# Editing a nanobody against a YprB ribonuclease H-like protein

The target is a YprB ribonuclease H-like domain-containing protein from the Patescibacteria group.

Target sequence: MKPNHIVLDLETQNLFSDVGGKGNLHKLLVSVAGVYSYNSDQFLIYKEAEMPELEKLLRQTDLIIGFNIRHFDLLVLQKYISFDLARIPTLDIMADIVNQVGYRVSLDDVVFATLGNKKSAHGLLAVQYWREGRLDELKNYCLDDVRLTRDLYEHGAKSGEIRFMARDANMPYMKSLNVNWEKYLNGRSTSSPVIQSSLGF

Starting nanobody binder, numbered sequentially along the chain: QVQLQESGGGLVQAGGSLRLSCVASGRISSSRPSVWFRQAPGKERKFVAAIKDDTTNYAESVKGRFTISRDNAKNTVHLQMNSLKPEDTAVYYCHSGYYKDPDDYWGKGTQVTVSS

Here is the predicted structure of the unmutated complex.
């Protein structure tokens, strides 16, 4: 049986500033969780009330791929899940970047420099979409991030590198990082969603 | 630690214009988002506009009337507000930070009042 890998991104109903800062992460509430499941080749969305269904998927998950998930998404999600999410292996793209360069970058920057995709929506709009009841826009925003994270992971796994425009000097410059993600392709088809490029879903 | 200070608020009649400025006390990368929020009395704080590099985003209620811009040489972000309506009355806050990152900065706000 193939390992079940997912790409996960989570949006919240509120911001750190709404809850008094980072020491109050436990007060953040899920608005939606977006998933791409490799085994089903499906994008899935889960509302806060649907966390029991997401838990069923997570119990069968062998790898969670994401961007900043170890320090944000999984910590927010944990109070909704009855088992320790830390048991599930993770590939956190942000963590891999920070381990190499010592500073954080945005998903938008890495995706643009690596794939040429430009994200038009600002992440803080997700909380506004929730507050205004604009659920379709919220879901689309969340699933766009899931798709971009998946595409970034697949590029890095196949090419061995990701890029971003670094601004830690006087002039911006292209920075390339080696990544060691091809090992996660075991049990996956070599004809995976490259045929389903970011334009094809 | 970066400090943000808004200015340019005031009283204006409906149909008028105001230009808000947000000055940072230190350098902020153009790749770090800058955002305007507003809060009307008794309401939740709402997104108005954001700028990151050359990309801008606007709330639907202000699209076509408001323009966000950045002057990197002066560490300043502007919000040009045209065709103002009484519904635009609020305290306007400047913000700098990434989504899901608790290390963000907020200004203290500037009052905008639009009379009918």
């Amino acid at each position: 049986m193939k390992p079940n890998h997912i790409v996960l991104d989570l949006e919240t109903q509120n911001l750190f500033s709404d809850v008094g800062g980072k020491g109050n992460l436990h007060k953040l509430l899920v608005s939606v969780a977006g998933v791409y499941s490799y085994n089903s080749d499906q994008f899935l969305i889960y509302k806060e009330a649907e966390m029991p269904e997401l838990e069923k998927l997570l119990r069968q998950t062998d790898l969670i791929i994401g961007f900043n998930i170890r320090h944000f998404d999984l910590l927010v999600l944990q109070k909704y899940i009855s088992f320790d999410l830390a048991r599930i292996p993770t590939l956190d793209i942000m963590a891999d970047i920070v381990n190499q360069v010592g500073y954080r970058v945005s998903l938008d920057d890495v995706v643009f420099a690596t794939l040429g995709n430009k994200k038009s929506a600002h992440g803080l709009l997700a909380v506004q979409y929730w507050r205004e009841g604009r659920l379709d826009e919220l879901k689309n925003y969340c699933l766009d991030d899931v798709r971009l994270t998946r595409d970034l992971y697949e590029h890095g796994a196949k090419s061995g590198e990701i890029r971003f425009m670094a601004r830690d000097a006087n002039m911006p410059y292209m920075k390339s990082l080696n990544v060691n993600w091809e090992k996660y392709l075991n049990g996956r088809s070599t004809s995976s969603p490259v045929i389903q490029s970011s334009l094809g879903f | 630690q970066v400090q943000l200070q808004e200015s340019g608020g005031g009283l204006v009649q409906a149909g008028g214009s105001l230009r808000l400025s947000c000055v940072a006390s230190g350098r902020i990368s153009s790749s770090r988002p800058s955002v305007w929020f507003r809060q009307a009395p008794g309401k939740e704080r709402k997104f108005v506009a954001a700028i990151k590099d050359d990309t801008t985003n606007y709330a639907e209620s202000v699209k076509g009337r408001f323009t966000i811009s950045r002057d990197n040489a002066k560490n300043t972000v502007h919000l040009q507000m045209n065709s103002l309506k009484p519904e635009d009355t609020a305290v306007y806050y400047c913000h700098s930070g990434y989504y899901k990152d608790p290390d963000d900065y907020w200004g203290k706000g500037t009052q905008v009042t639009v009379s009918s």

All structures and outcomes here are computed predictions of the binding interface, not measurements.

## Candidate 1

Is changing the binder's P to I at position 33, in CDR1, bad news for predicted binding?

Prediction: Yes, binding suffers badly. In the starting design, P33 rests against the target's H122. With isoleucine there, the model cannot place the binder reliably, so there are no new contacts to compare. Proline's compact, rigid ring may suit this spot better than a branched side chain. The starting design remains the current lead.

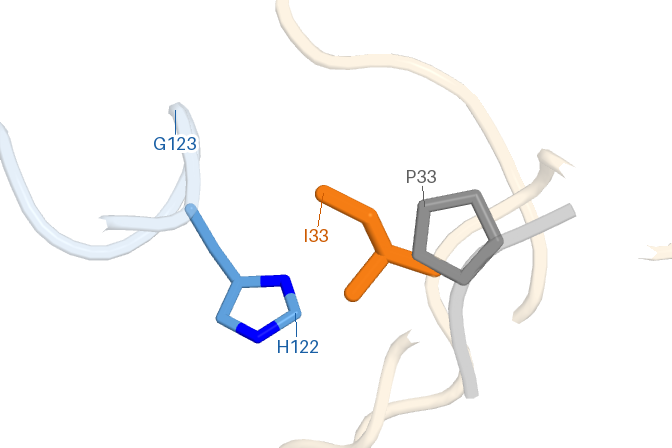
P to I at position 33 near target H122 and G123, with the old side chain in gray, the new one in orange and target residues in blue. Only one of the repeated predictions is pictured each time, with dashes for its possible hydrogen bonds; the text counts only contacts that most of the models share.

## Candidate 2

In the model, does Y to W at binder position 99, in CDR3, tighten or loosen the complex?

Prediction: It loosens the complex. Y99 hydrogen-bonds to the target's E11 and T12 backbone while lying against L15, G123 and L124. Tryptophan keeps the leucine contacts but loses the rest. New contacts from binder E44 to target R131 and from the binder's K100 backbone to target N68 apparently do not compensate. In this pose, tyrosine's polar tip seems more useful than a larger ring. The edit is dropped.

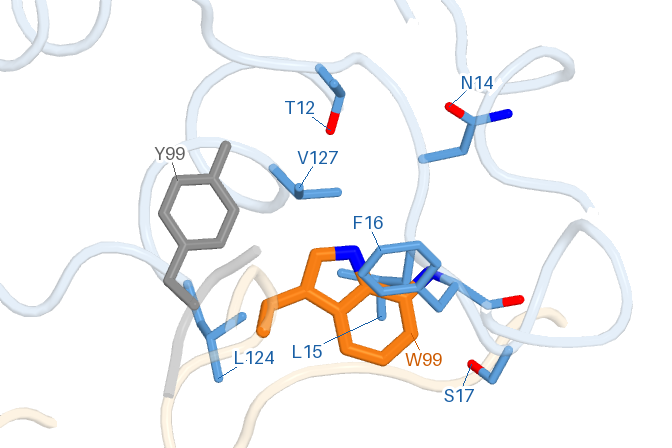
Y to W at position 99, with target T12, L15, F16, L124 and V127.

## Candidate 3

Is P to R at position 102, in the binder's CDR3, expected to increase affinity?

Prediction: No, a large decrease is expected. P102 sits against the target's F16 and K22, and the arginine variant has no trustworthy pose. One possible reason is that a positive charge is unwelcome beside the target's lysine. The current lead stands.

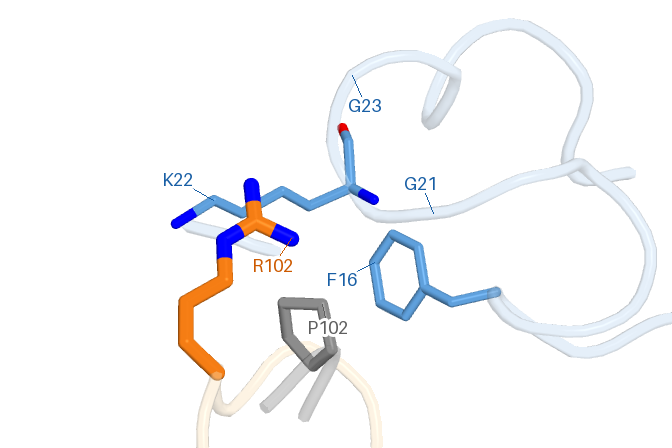
P to R at position 102, overlaid on the earlier design's pose, with target F16, G21, K22 and G23.

## Candidate 4

True or false: S to A at position 29 and P to S at position 33 (CDR1), D to V at position 53 (CDR2) and D to N at position 101 (CDR3) together weaken the binder's predicted binding?

Prediction: True, it becomes much weaker. In the current lead, S29 only grazes target R167, P33 meets target H122, and D53 and D101 form salt bridges with target R167 and R104, respectively. The edits remove those acidic partners along with the proline, and no dependable complex emerges. No single edit can be blamed, and none is kept.

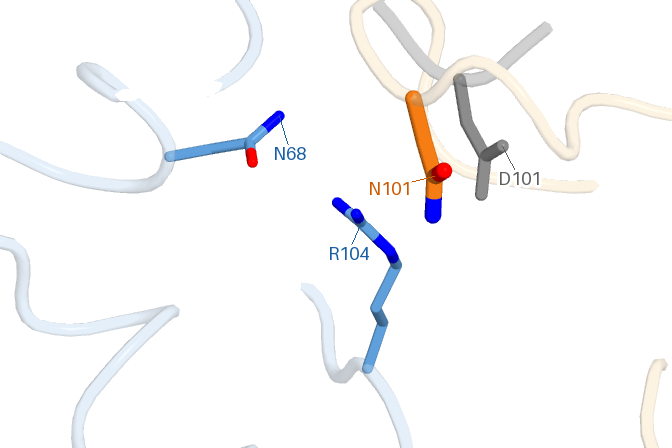
D to N at position 101, with target N68 and R104.

## Candidate 5

Which tag fits the predicted binding after D to Q at binder position 101, in CDR3: better, worse or tie?

Prediction: Tie. The salt bridge from D101 to target R104 gives way to a hydrogen bond from glutamine to the target's V105 backbone. Binder K52 also gains contact with target D108, and binder K100 gains a salt bridge with target E11. The exchange seems to balance, suggesting that a negative charge here is dispensable in this pose. The current lead keeps D101.

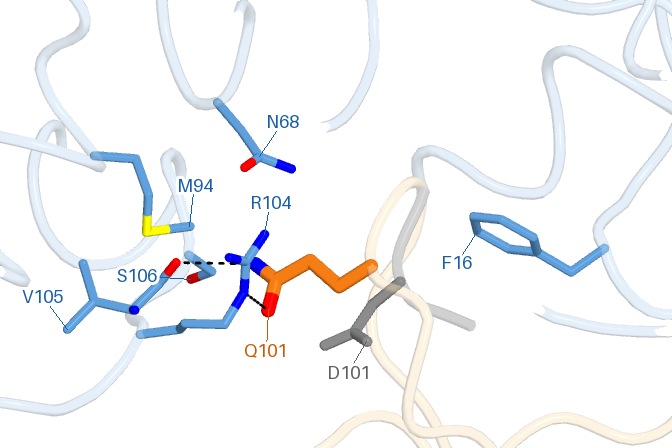
D to Q at position 101, with target N68, M94, R104, V105 and S106.

## Candidate 6

For predicted binding, is a binder with P to I at position 33 (CDR1), N to D at position 57 (CDR2), and K to R at position 100 and P to Q at position 102 (CDR3) an upgrade or a downgrade?

Prediction: A steep downgrade. The model settles on no convincing arrangement. The edits disturb P33 and N57, both against target H122, and P102 beside target F16. They also replace K100, which forms salt bridges with target D9 and D73. Isoleucine at position 33 was very damaging alone, so this says little about the other edits. All are discarded.

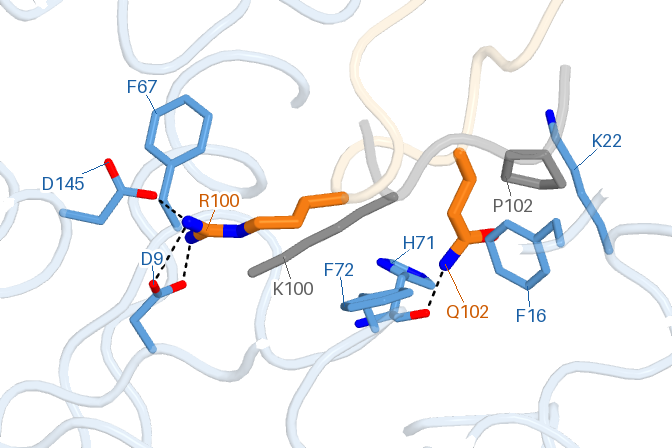
K to R at position 100 and P to Q at position 102, with target D9, F16, K22, H71 and F72.

## Candidate 7

Is it bad news for predicted binding to give the binder S to T at position 31 (CDR1), T to Q at position 55 (CDR2), and Y to V at position 99 and K to E at position 100 (CDR3)?

Prediction: Yes, binding drops sharply. Beforehand, S31 touches target R167 and T55 brushes target K118 and K119. Valine removes the ring and hydroxyl that Y99 brings to the interface, while glutamate puts a negative charge where K100 faces target D9 and D73. That reversal is a plausible cause, though it is not tested alone and the variant's pose is too uncertain to read. The current lead is unchanged.

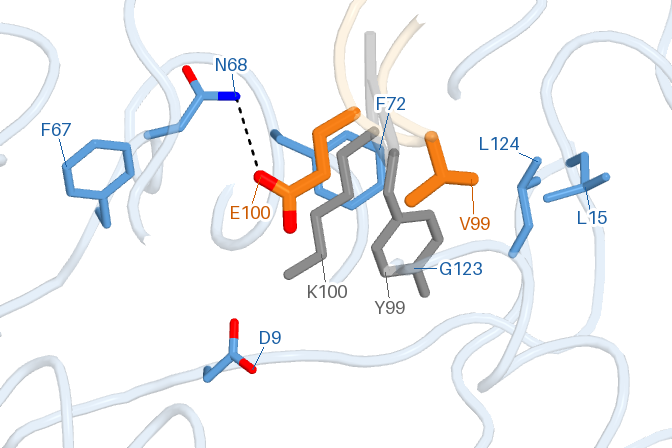
K to E at position 100 and Y to V at position 99, with target D9, L15, F72 and L124.

## Candidate 8

In the model, do the binder edits S to D at position 30 and S to K at position 31 (CDR1), with K to V at position 100 and D to E at position 101 (CDR3), tighten or loosen the complex?

Prediction: They loosen it greatly, leaving no credible binding pose. In the current lead, S30 has no consistent target contact, while S31 and D101 engage target R167 and R104. Valine can replace neither K100's salt bridges nor its hydrogen bond to the target's L10 backbone. Losing that lysine may matter most, but the combination cannot prove it. None of the edits is retained.

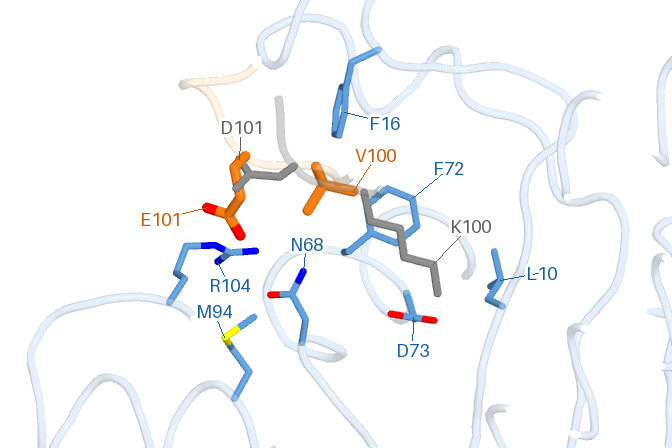
K to V at position 100 and D to E at position 101, overlaid on the earlier design's pose, with target L10, F72, D73 and R104.

## Candidate 9

Is N to Y at position 57, in the binder's CDR2, expected to increase affinity?

Prediction: Yes, an increase is expected. N57 hydrogen-bonds to the target's H122 backbone and touches H122 and L125. Tyrosine gives up that bond and lies against target A121 and H122. Elsewhere, binder E44 gains contact with target R131, and binder Y99 loses its bond to the target's T12 backbone. A broad ring probably covers this patch better than a small amide. This candidate becomes the current lead.

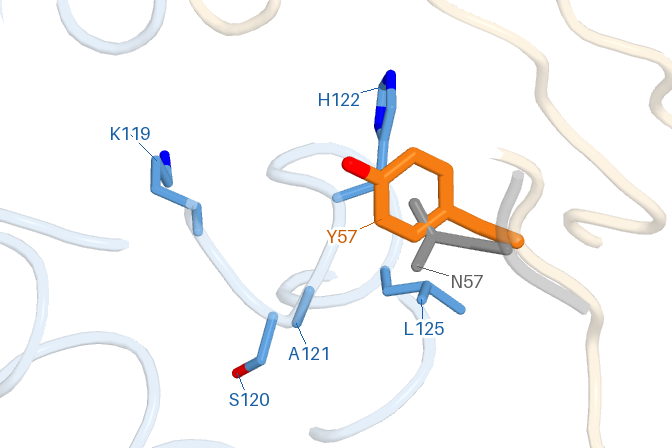
N to Y at position 57, with target K119, S120, A121, H122 and L125.

## Candidate 10

True or false: with Y57 in place, Y to W at position 99 in the binder's CDR3 weakens predicted binding?

Prediction: True, it becomes weaker. Tryptophan preserves Y99's hydrogen bond to target E11 and its contacts with L15, G123 and L124, and also reaches V127. Binder K52 gains a salt bridge with target D108, and the binder's K100 backbone bonds to target N68. These contacts do not explain the decline, and they show that losing the E11 bond cannot be the whole story in candidate 2. The current lead keeps Y99.

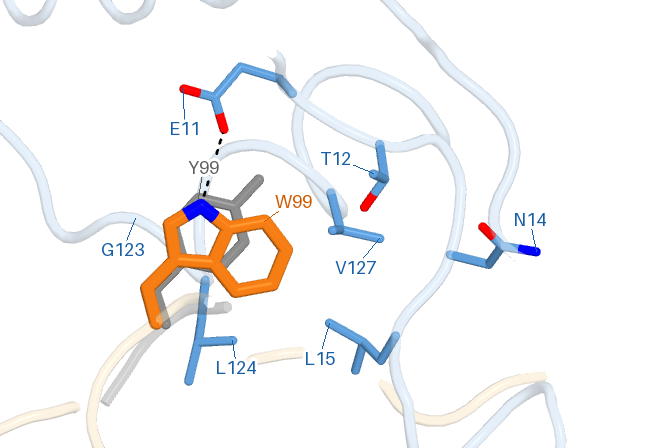
Y to W at position 99, with target E11, L15, G123, L124 and V127.

## Candidate 11

Is predicted binding better, worse or tied when the binder takes S to R at position 31 (CDR1), with Y to W at position 99, P to Y at position 102 and D to E at position 104 (CDR3)?

Prediction: Better. The binder shifts on the target. S31 contacted target R167, whereas R31 forms salt bridges with the acidic D108 and D109 and leans on F112. W99 loses tyrosine's bond to target E11 but sits among the hydrophobic L15, F16, L28, F72 and L124. Y102 keeps proline's contacts with target F16 and K22, adds H71, F72 and R104, and hydrogen-bonds to the H71 backbone. Position 104 goes from no stable contact to skimming target F16.

Binder K52 and Y98 gain a salt bridge and a hydrogen bond, respectively, to target D108, while the framework loses some contact with target L124 and Q128. Tryptophan hurt on its own, so the shifted pose may be what accommodates it. No edit can take sole credit, and all four pass into the current lead.

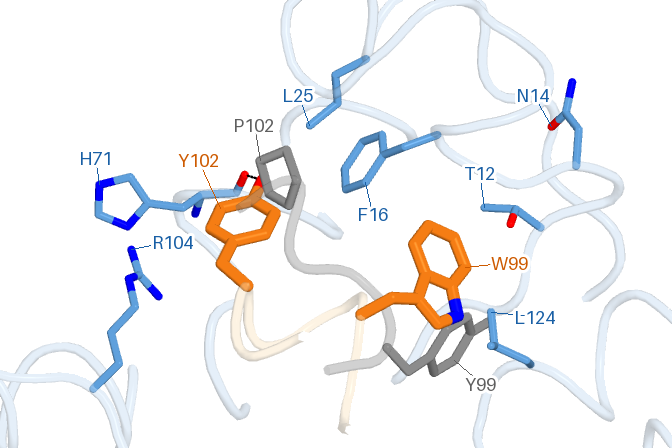
Y to W at position 99 and P to Y at position 102, with target F16, L25, H71, R104 and L124.

## Candidate 12

For predicted binding, is a binder with R to Y at position 31 (CDR1), D to E at position 53 (CDR2), and D to P at position 101 and D to S at position 103 (CDR3) an upgrade or a downgrade?

Prediction: A major downgrade, with no reliably placed complex. Tyrosine lacks the charge that pairs R31 with target D108 and D109. Proline may distort the loop where D101 now touches target F67 and M94 and bonds to the L107 backbone. D53 and D103 make only glancing contact, so positions 31 and 101 are the likelier causes. The current lead stays.

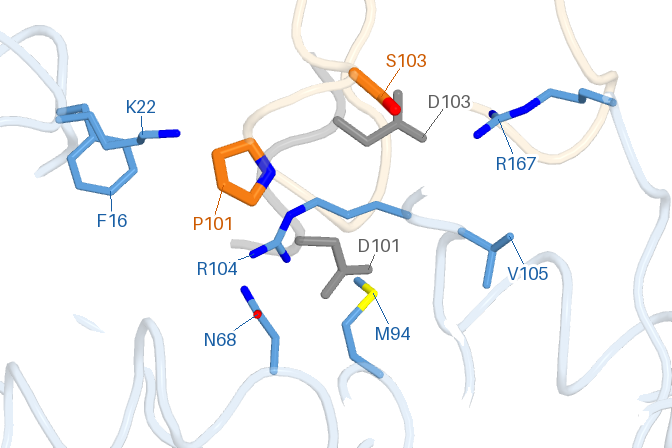
D to P at position 101 and D to S at position 103, overlaid on the earlier design's pose, with target M94, R104, V105 and R167.

## Candidate 13

Are the binder edits K to R at position 52 (CDR2), with G to R at position 97, K to V at position 100 and Y to M at position 102 (CDR3), bad news for predicted binding?

Prediction: Yes, binding suffers severely, and the pose becomes uncertain. In the current lead, K52 pairs with target D108 and G97 makes no lasting contact. Valine removes K100's salt bridges, now with target D9 and E11, and methionine removes Y102's ring from beside target F16 and H71. Any of the edits could contribute, and all are set aside.

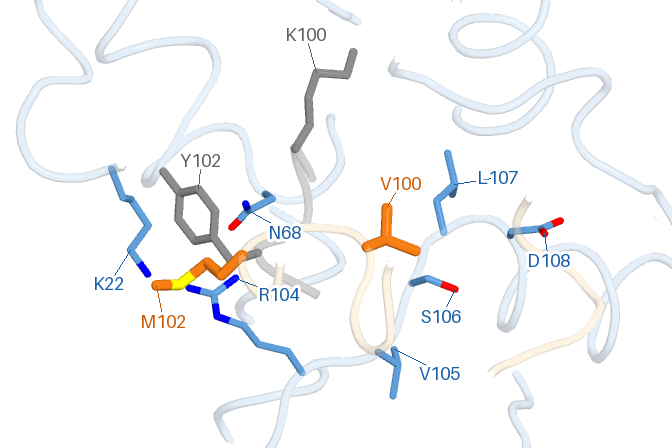
Y to M at position 102 and K to V at position 100, overlaid on the earlier design's pose, with target K22, N68, R104 and S106.

## Candidate 14

In the model, does G to D at binder position 97, in CDR3, tighten or loosen the complex?

Prediction: It loosens the complex drastically. G97 has no regular contact with the target and the variant has no dependable pose, so contacts offer no explanation. Glycine may permit a backbone shape or close fit that the neighbouring CDR3 residues need. The current lead keeps it.

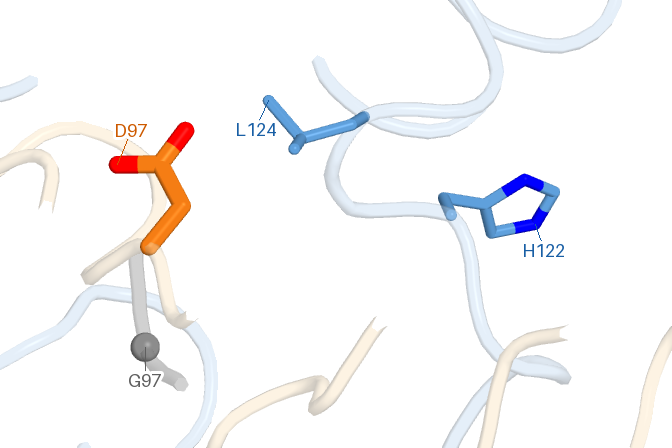
G to D at position 97, with target H122 and L124.

## Candidate 15

Is D to E at position 101, in the binder's CDR3, expected to increase affinity?

Prediction: Yes, an increase is expected. Glutamate keeps aspartate's contacts with target F67 and M94 and its hydrogen bond to the L107 backbone. It adds contact with target S106 and a backbone hydrogen bond with R104. The charge is unchanged, so the extra reach probably improves the fit. The same edit appeared in the much weaker candidate 8, but in a different background and without K100. This time it is carried forward.

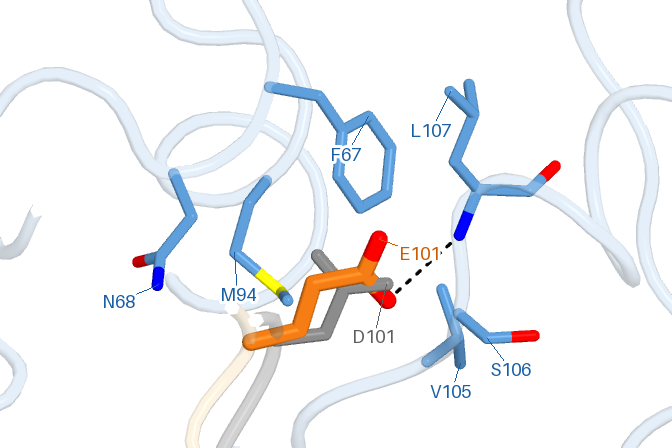
D to E at position 101, with target F67, M94, S106 and L107.

## What this target wants from a binder

Candidate 15 is the best design overall, with a confidently modelled interface and predicted binding far better than at the start. It carries R31, Y57, W99, E101, Y102 and E104.

Final sequence: QVQLQESGGGLVQAGGSLRLSCVASGRISSRRPSVWFRQAPGKERKFVAAIKDDTTYYAESVKGRFTISRDNAKNTVHLQMNSLKPEDTAVYYCHSGYWKEYDEYWGKGTQVTVSS

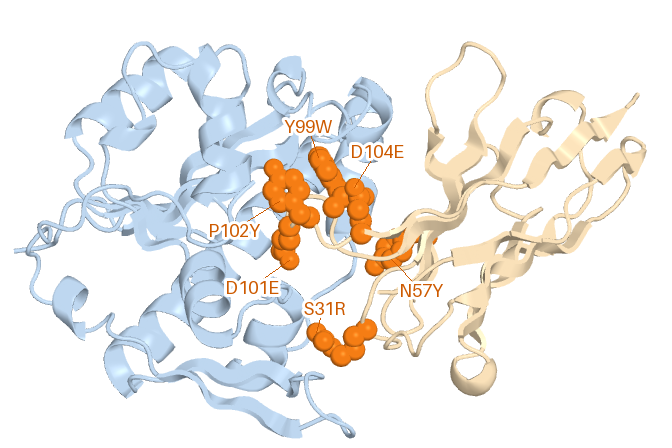
The final complex, with the target in pale blue, the binder in pale orange and side chains that differ from the start as orange spheres.

The predictions favor an interface centred on binder positions 98 to 102 in CDR3. Lysine at 100 meets the target's acidic D9 and E11. Aromatic rings at 99 and 102 flank it, with tryptophan against target L15, F16, L28 and F72, and tyrosine against target F16, K22 and H71. Glutamate at 101 reaches the target's L107 backbone, and tyrosine at 98 hydrogen-bonds to target D108.

Around that core, the models favor positive side chains at binder positions 31 and 52, facing the acidic patch of target D108 and D109, and tyrosine at 57 over target A121 and L125. Framework residues F37, E44, R45 and F47 add support at target L15, S17, L125, Q128 and R131.

The predictions argue against isoleucine at binder position 33, aspartate at 97 and arginine at 102. Replacing K100 also looks risky, although it is only tried alongside other edits. Tryptophan at 99 is disfavored as a lone edit and appears in an improved design only with its accompanying edits and the shifted pose.